The target was a DUF6968 family protein from Pseudomonadota, possibly a single domain of it: MPSQIFAAERIWFAVAPDGTEHEVVVAIGPPTKAERGEWRSVASVGCLETATHSIAGIDSWQAIELAMRFSARRIGHFAEIGWRFYWERGGELATAQDLACVS

The starting binder was a 122-residue nanobody (VHH): QVQLVESGGGSVQPGESLRLSCQASGRISDFHSVAWYRQAPGKQRELVARIFSDGFLEYGDSAWGRFTISRDNTRNTVYLQMTSLNVEDTAVYYCNGQLLVPPRSGRLEDYWGRGTQVTVSS

The predicted pose of the binder on its target:
């Protein structure tokens, strides 16, 4: 069993600009209340970068909302530098809009 | 070659404010993100704040409610405004930048400044 607990995840097939193929797990962690009173949700874009991002919100709802918006923007950043994402190998193209409902 | 230069560090008393500046040898707007990290003696380097090219902000635990990161493209500078400083904020503060268009494989590359010392003591 993985050591991480996710509130949401999306698994995509990705092709780097150099043509290498990757499995990308885009994941949002459960919101937790931090010491200074804000709520935080961890956003991860899998193998695209090793760093994770702790996204702060005023409550648990906003922390999740902002983490999802962050993930969509981050996927868009990698798409701008040439990464392509697919729902599966040989399948339909996946984009940042598939992570953020408002666009 | 990409260079990031920090300034604005110094010694202050608890409760006081400081503003740190980070200036790039190229255009600050060429970076996908610019961030402030800090490292106190014996501790691991930690994120203080990050600003992305689209304006999204990420604040570390230590900065929430006290520190503000901002970007001024006209002055080619990213600032960290620190308020309500306390002794635990004593550290070397580093500017970090990630290029928007990496030079190889499509991976983002980190660039680091040499750091500026902030000392908070009564």
């Amino acid at each position: 069993m993985p050591s991480q607990i996710f509130a949401a995840e999306r698994i995509w097939f990705a092709v780097a600009p150099d043509g290498t193929e990757h499995e990308v797990v885009v994941a949002i962690g459960p919101p937790t209340k931090a010491e200074r009173g804000e709520w935080r949700s961890v956003a991860s874009v899998g193998c695209l970068e090793t760093a994770t991002h702790s996204i702060a919100g005023i409550d648990s709802w906003q922390a999740i909302e902002l983490a999802m918006r962050f993930s969509a923007r981050r996927i868009g950043h990698f798409a701008e530098i040439g990464w392509r994402f697919y729902w599966e190998r040989g399948g339909e193209l996946a984009t940042a809009q598939d992570l953020a409902c408002v666009s | 070659q990409v260079q990031l230069v920090e300034s604005g560090g110094g010694s202050v008393q608890p409760g006081e404010s400081l503003r740190l500046s980070c200036q790039a040898s190229g255009r600050i707007s060429d970076f996908h993100s610019v961030a402030w990290y800090r490292q106190a003696p014996g501790k691991q380097r930690e994120l203080v704040a990050r600003i992305f090219s689209d304006g999204f902000l990420e604040y570390g635990d230590s900065a929430w409610g006290r520190f503000t990161i901002s970007r001024d493209n006209t002055r080619n500078t990213v600032y960290l405004q620190m308020t309500s400083l306390n002794v635990e904020d004593t550290a070397v503060y580093y500017c970090n930048g990630q290029l928007l268009v990496p030079p190889r494989s499509g991976r983002l590359e980190d660039y680091w400044g040499r750091g500026t010392q902030v000392t908070v003591s009564s």

Residues are numbered sequentially along each chain, without an antibody numbering scheme. All structures and outcomes were computed from models of the interface, and none was measured.

The site combined a helical stretch of the target, carrying F70, R73, R74, H77 and F78, with a strand and loop surface that included R36, E38, R40, H53 and A56. In the starting model, the binder met the helix with H32 of CDR1, F52 and F56 of CDR2, and Q98 and L108 of CDR3. The binder segment from E58 to W64, running from CDR2 into the framework, faced the strands and loop.

The first candidate carried D54S in CDR2 and was a far poorer predicted binder than the starting design. Binder D54 had only grazed target R73 and H77, yet with serine the nanobody could not be placed reliably. A negative charge near R73 may have mattered, but such light contacts did not explain so large a loss.

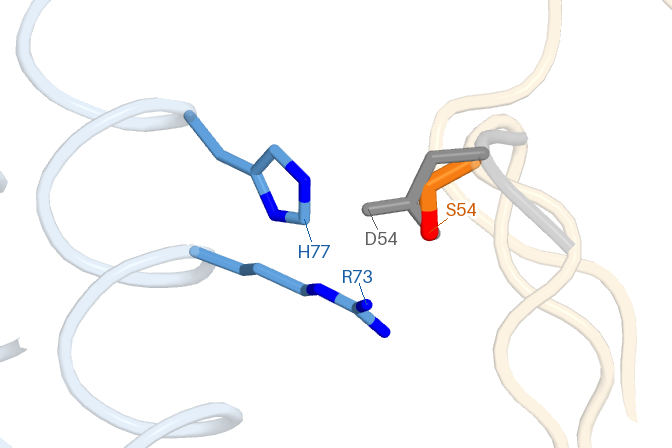
Binder swap D54S is overlaid on the earlier pose near target R73 and H77, with the old side chain gray, the new one orange and target residues blue. The close-ups each come from a single predicted structure, whose polar contacts are dashed; the text follows the consensus of the predictions, so the two can differ.

D54E, at the same position, also ranked far worse. Glutamate kept the charge near target R73 and H77 and added one methylene, but gave no dependable binding pose. Charge alone was therefore insufficient, which suggested that the length of aspartate or its influence on the CDR2 turn also counted.

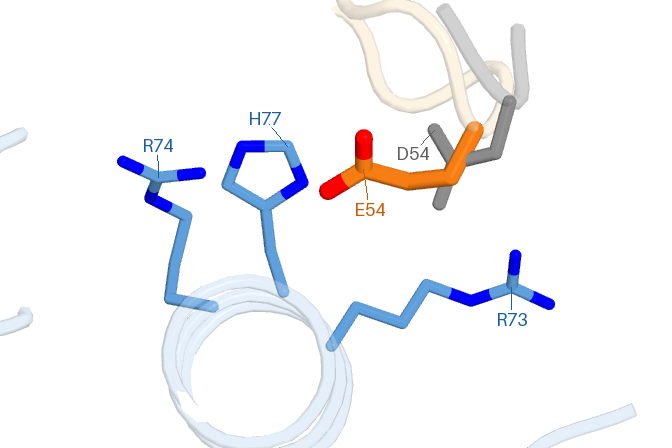
Binder swap D54E is shown with target R73, R74 and H77.

With G106S in CDR3, predicted binding was reduced. Both glycine and serine made a backbone hydrogen bond to target W83, so the contacts did not account for the difference. Glycine may have allowed a loop shape or a close approach that a side chain hindered.

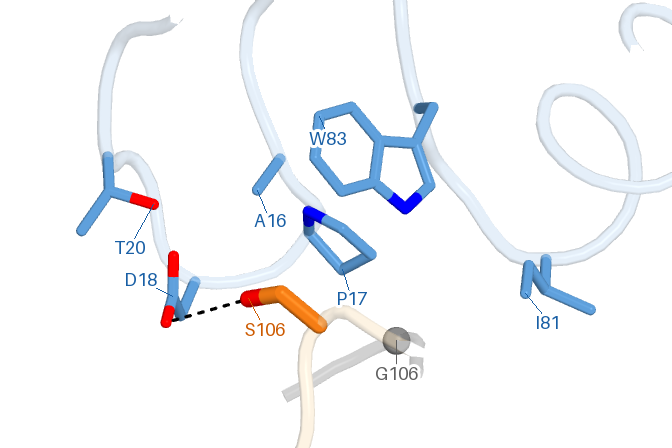
Binder swap G106S is shown among target residues including P17, I81 and W83.

The CDR2 swap F52N was predicted to be very harmful. Binder F52 had rested against F70, R74 and H77 on the target helix, whereas the asparagine variant had no well-defined position on the target. A short polar amide was probably a poor cover for these rings and the aliphatic stem of the arginine.

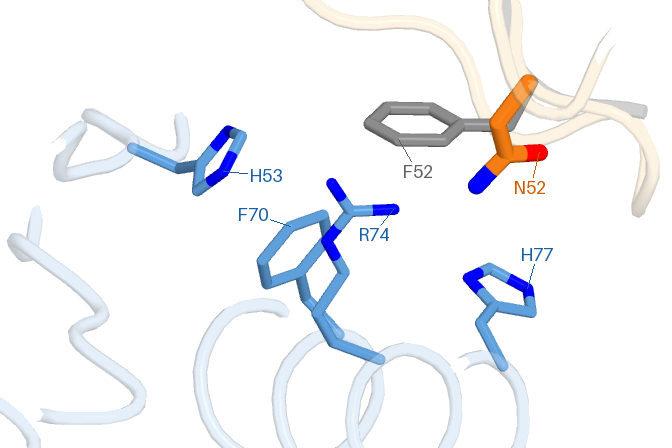
Binder swap F52N is overlaid on the earlier pose with target H53, F70, R74 and H77.

A candidate combining Y59F in CDR2 with G106A in CDR3 ranked far worse, and the starting design remained the running best. Binder Y59 and G106 had made backbone hydrogen bonds to target R40 and W83, respectively, and no reliable complex emerged after the swaps. Neither swap removed a backbone group, so the effect was probably indirect. The lost hydroxyl and the added methyl could not be judged separately.

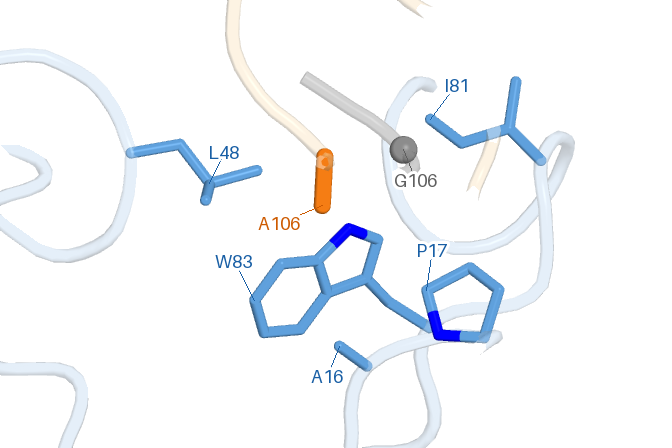
Binder swap G106A is shown with nearby target residues including P17, I81 and W83.

H32K in CDR1 together with F52L in CDR2 improved predicted binding, and this candidate became the running best. Binder K32 kept the histidine's contact with target H77 and added a salt bridge to target E80. Binder L52 still lay against target F70 and H77, with R73 replacing R74 as its other partner. Nearby, binder F56 gained contact with target L66 and R69, and binder E58 with target I55. The new charge pair and the adjusted packing were both plausible contributors, although neither swap was tested alone. Unlike asparagine, leucine kept position 52 nonpolar, and it showed that the model did not require a ring there.

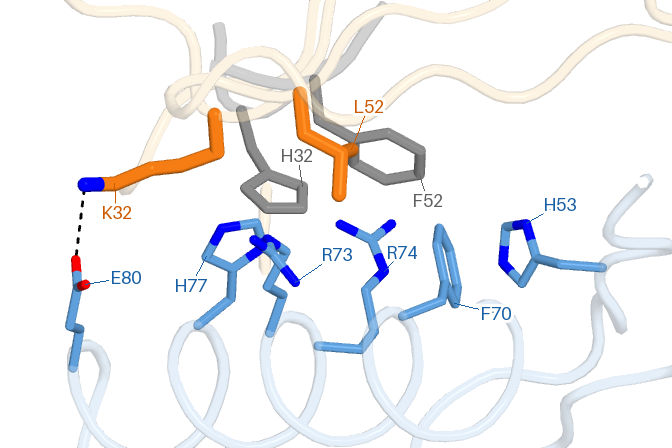
Binder swaps H32K and F52L are shown with target H53, F70, R73, R74, H77 and E80.

The CDR3 pair P103F and R107A left predicted binding essentially unchanged and was not carried forward. Binder P103 had brushed target P17 and I81, and the phenylalanine found no consistent partner. Binder position 107 stayed in marginal contact with target I81 as either arginine or alanine, while binder F56 lost its contact with target I55. Both swapped side chains appeared to be peripheral to the interface.

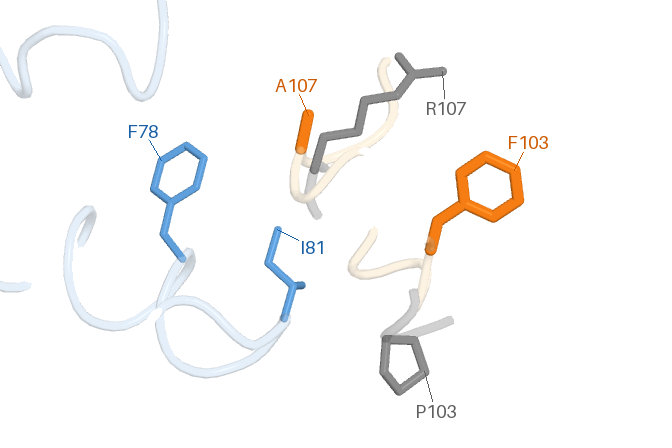
Binder swaps P103F and R107A are shown with target F78 and I81.

S53F in CDR2 with R107M in CDR3 gave a much poorer predicted binder. Binder S53 had lightly touched target H77, as binder R107 had target I81, and the variant could not be positioned with confidence. Since losing the arginine had been tolerated in the preceding candidate, crowding of the helix by F53 was the likelier cause, though this remained an inference.

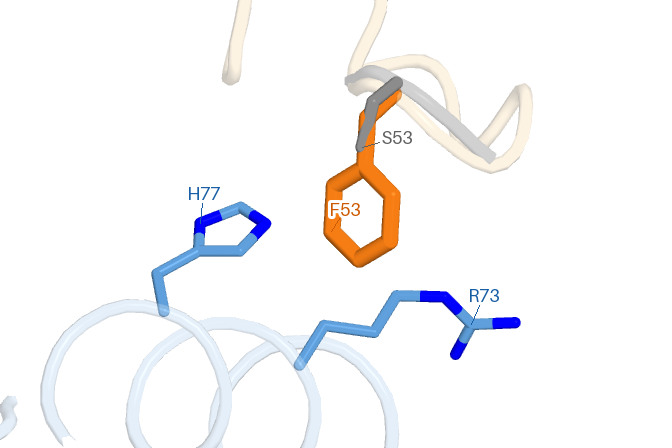
Binder swap S53F is overlaid on the earlier pose beside target R73 and H77.

The swaps D54Y and G106F sharply reduced predicted binding. In the running best, binder D54 lay against target R73 and formed a salt bridge with it, while the backbone of binder G106 bonded to target W83. With aromatic rings at both positions, no credible pose was found. Lost charge pairing and added bulk could each have contributed, and both positions had already been sensitive to smaller changes.

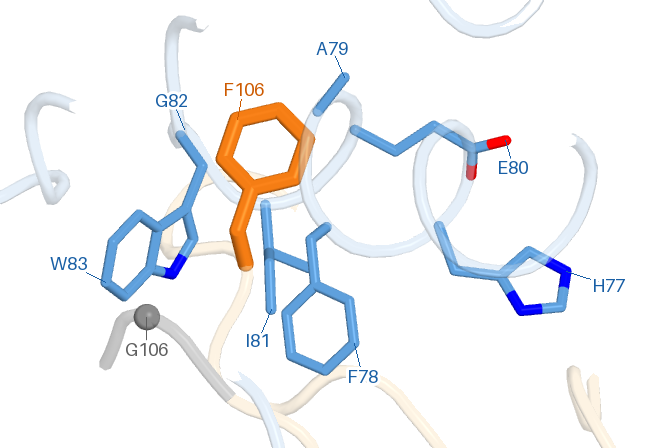
Binder swap G106F is overlaid on the earlier pose with target residues H77 through W83.

F56R in CDR2, paired with R107H in CDR3, ranked far worse. Binder F56 had covered target I55, L66, R69, F70 and R73, whereas binder R107 had only skimmed target I81. The variant had no trustworthy pose. Arginine at position 56 would have put a positive charge on a partly hydrophobic patch bordered by two target arginines, a plausible cause that the double swap did not isolate.

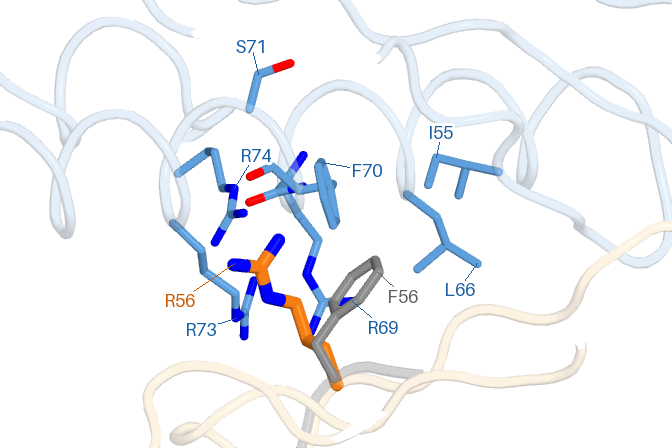
Binder swap F56R is overlaid on the earlier pose among target residues including I55, L66, R69, F70 and R73.

Combining K32S in CDR1 with Q98R in CDR3 was predicted to be harmful. Binder S32 still touched target H77 and gained a hydrogen bond to target R74, but the salt bridge to target E80 was gone. Binder Q98 had hydrogen bonded to target R74; its replacement reached target E49 for a salt bridge but brought a like charge close to R74. Elsewhere, binder P103 gained and L100 lost contact with target I81, and binder L108 met target R74. The new contacts apparently did not offset the lost ones and the repulsion.

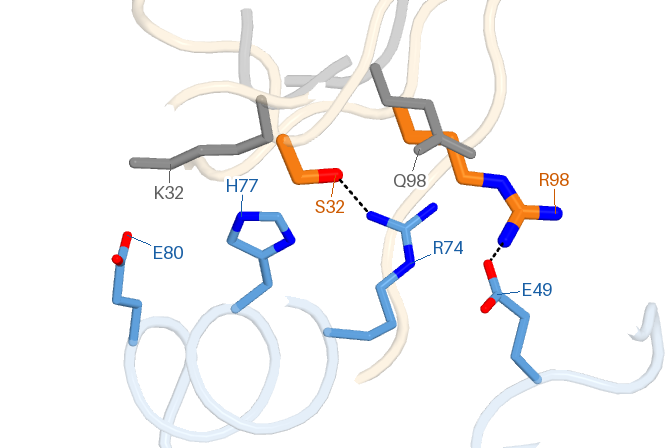
Binder swaps K32S and Q98R are shown with target E49, R74, H77 and E80.

The CDR2 swaps F56M and Y59D produced a better predicted binder, and both joined H32K and F52L in the running best. Binder M56 touched only target R69 and F70, a smaller footprint than that of phenylalanine, and binder D59 kept the backbone hydrogen bond to target R40. Binder L52 gained contact with target R74, while binder E58 reached target F70 and hydrogen bonded to the backbone of target S54. Flexible, nonpolar methionine may have let its neighbors settle closer, and aspartate may have suited the positive charge around target R40, although it formed no salt bridge. Neither swap could be credited alone.

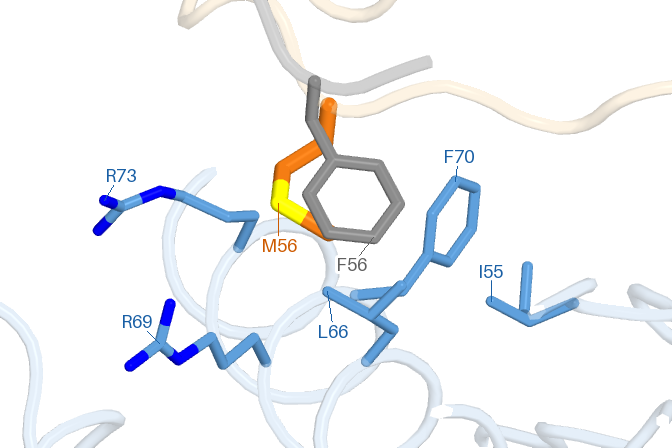
Binder swap F56M is shown with target I55, L66, R69, F70 and R73.

L100A in CDR3 was predicted to be helpful and was kept in the running best. Alanine lay against target I81, as leucine had. Binder R104 gained a hydrogen bond to the backbone of target E80, binder W64 added contact with target G57, and binder L52 shifted from target R74 to R73. The smaller side chain probably let CDR3 sit closer to the end of the helix while preserving the nonpolar contact.

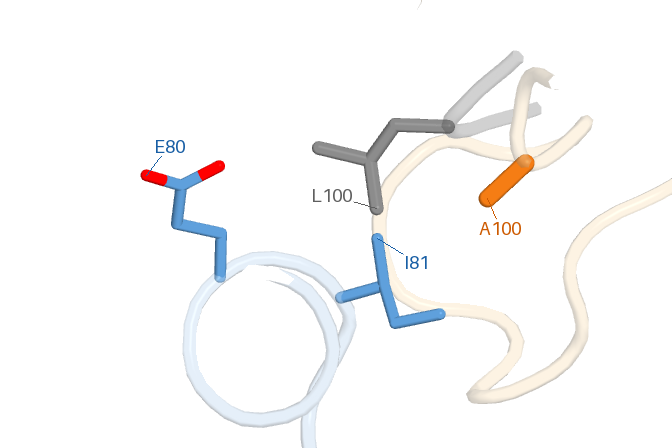
Binder swap L100A is shown with target E80 and I81.

With Q98L in CDR3, predicted binding was greatly reduced. Binder Q98 had hydrogen bonded to target R74, which a leucine side chain cannot do, and the variant yielded no reliable pose. Together with the earlier candidate containing Q98R, this suggested that target R74 was best matched by a hydrogen bond acceptor.

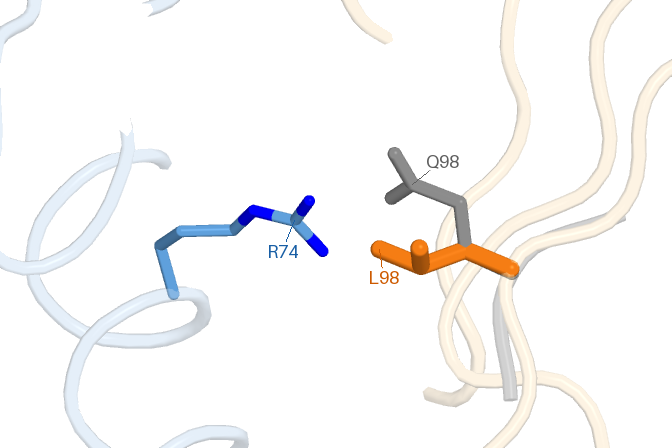
Binder swap Q98L is overlaid on the earlier pose beside target R74.

A candidate with L57V in CDR2 and G106W in CDR3 ranked far worse. Binder L57 had been in faint contact with target I55 and F70; in an altered pose, V57 touched target H53 and paired its backbone with those of target T52 and S54. Binder G106 had made backbone hydrogen bonds to target I81 and W83, but tryptophan held no lasting contact. Binder D61 also lost its hydrogen bond to target R36 and its salt bridge to target R40. The bulky indole may have displaced CDR3, although a role for L57V could not be excluded.

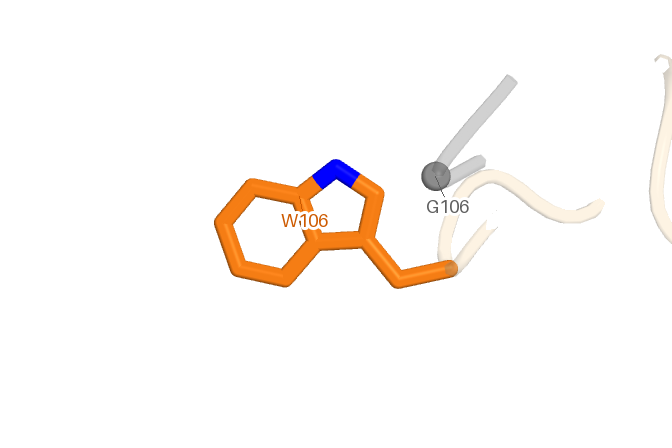
Binder swap G106W is shown with the old binder overlaid on the new pose and no target residue near enough to draw.

D54Y with D59S, both in CDR2, was predicted to be strongly harmful. Binder D54 had rested against target R73, and the backbone of binder D59 had bonded to target R40. The variant could not be placed reliably. Each swap removed a negative charge near a target arginine, and the earlier results at position 54 suggested that the tyrosine could have been enough to cause the loss.

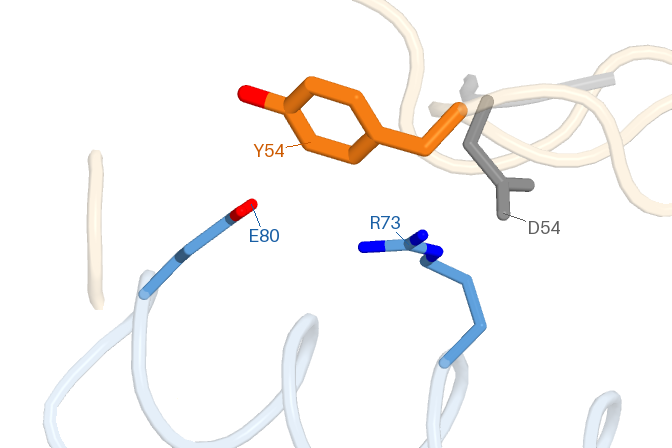
Binder swap D54Y is overlaid on the earlier pose with target R73 and E80.

The best design overall carried H32K, F52L, F56M, Y59D and L100A. It ranked far better than the starting design, and its interface was predicted with confidence.

Its sequence was: QVQLVESGGGSVQPGESLRLSCQASGRISDFKSVAWYRQAPGKQRELVARILSDGMLEDGDSAWGRFTISRDNTRNTVYLQMTSLNVEDTAVYYCNGQLAVPPRSGRLEDYWGRGTQVTVSS

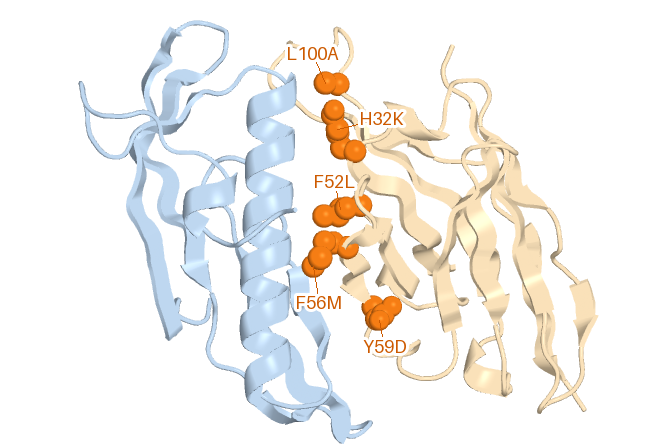
The whole final complex is shown with the target pale blue, the binder pale orange and the side chains that differ from the start as orange spheres.

Along the target helix, the predictions favored nonpolar binder side chains at positions 52 and 56 around target F70, with leucine and methionine in the best design. Around these they favored matched polar partners: binder K32 for target E80, D54 for target R73, and Q98 for target R74. In CDR3, they favored a small alanine at position 100 against target I81 and glycine at 106 for backbone bonds to target I81 and W83. Toward the strands, they favored binder D59 near target R40, although the gains at positions 32, 52, 56 and 59 all came from paired swaps. Binder E58, D61, W64 and L108 also carried the interface, meeting target H53, R40, A56 and F78, respectively, but were never varied.

The predictions disfavored replacing binder D54 or G106, even conservatively, placing a small polar residue at 52, and removing the hydrogen bond acceptor at 98. Less certainly, because the evidence came from paired swaps, they also disfavored bulk at binder position 53 and positive charge at 56 or 98, close to the arginines of the target helix.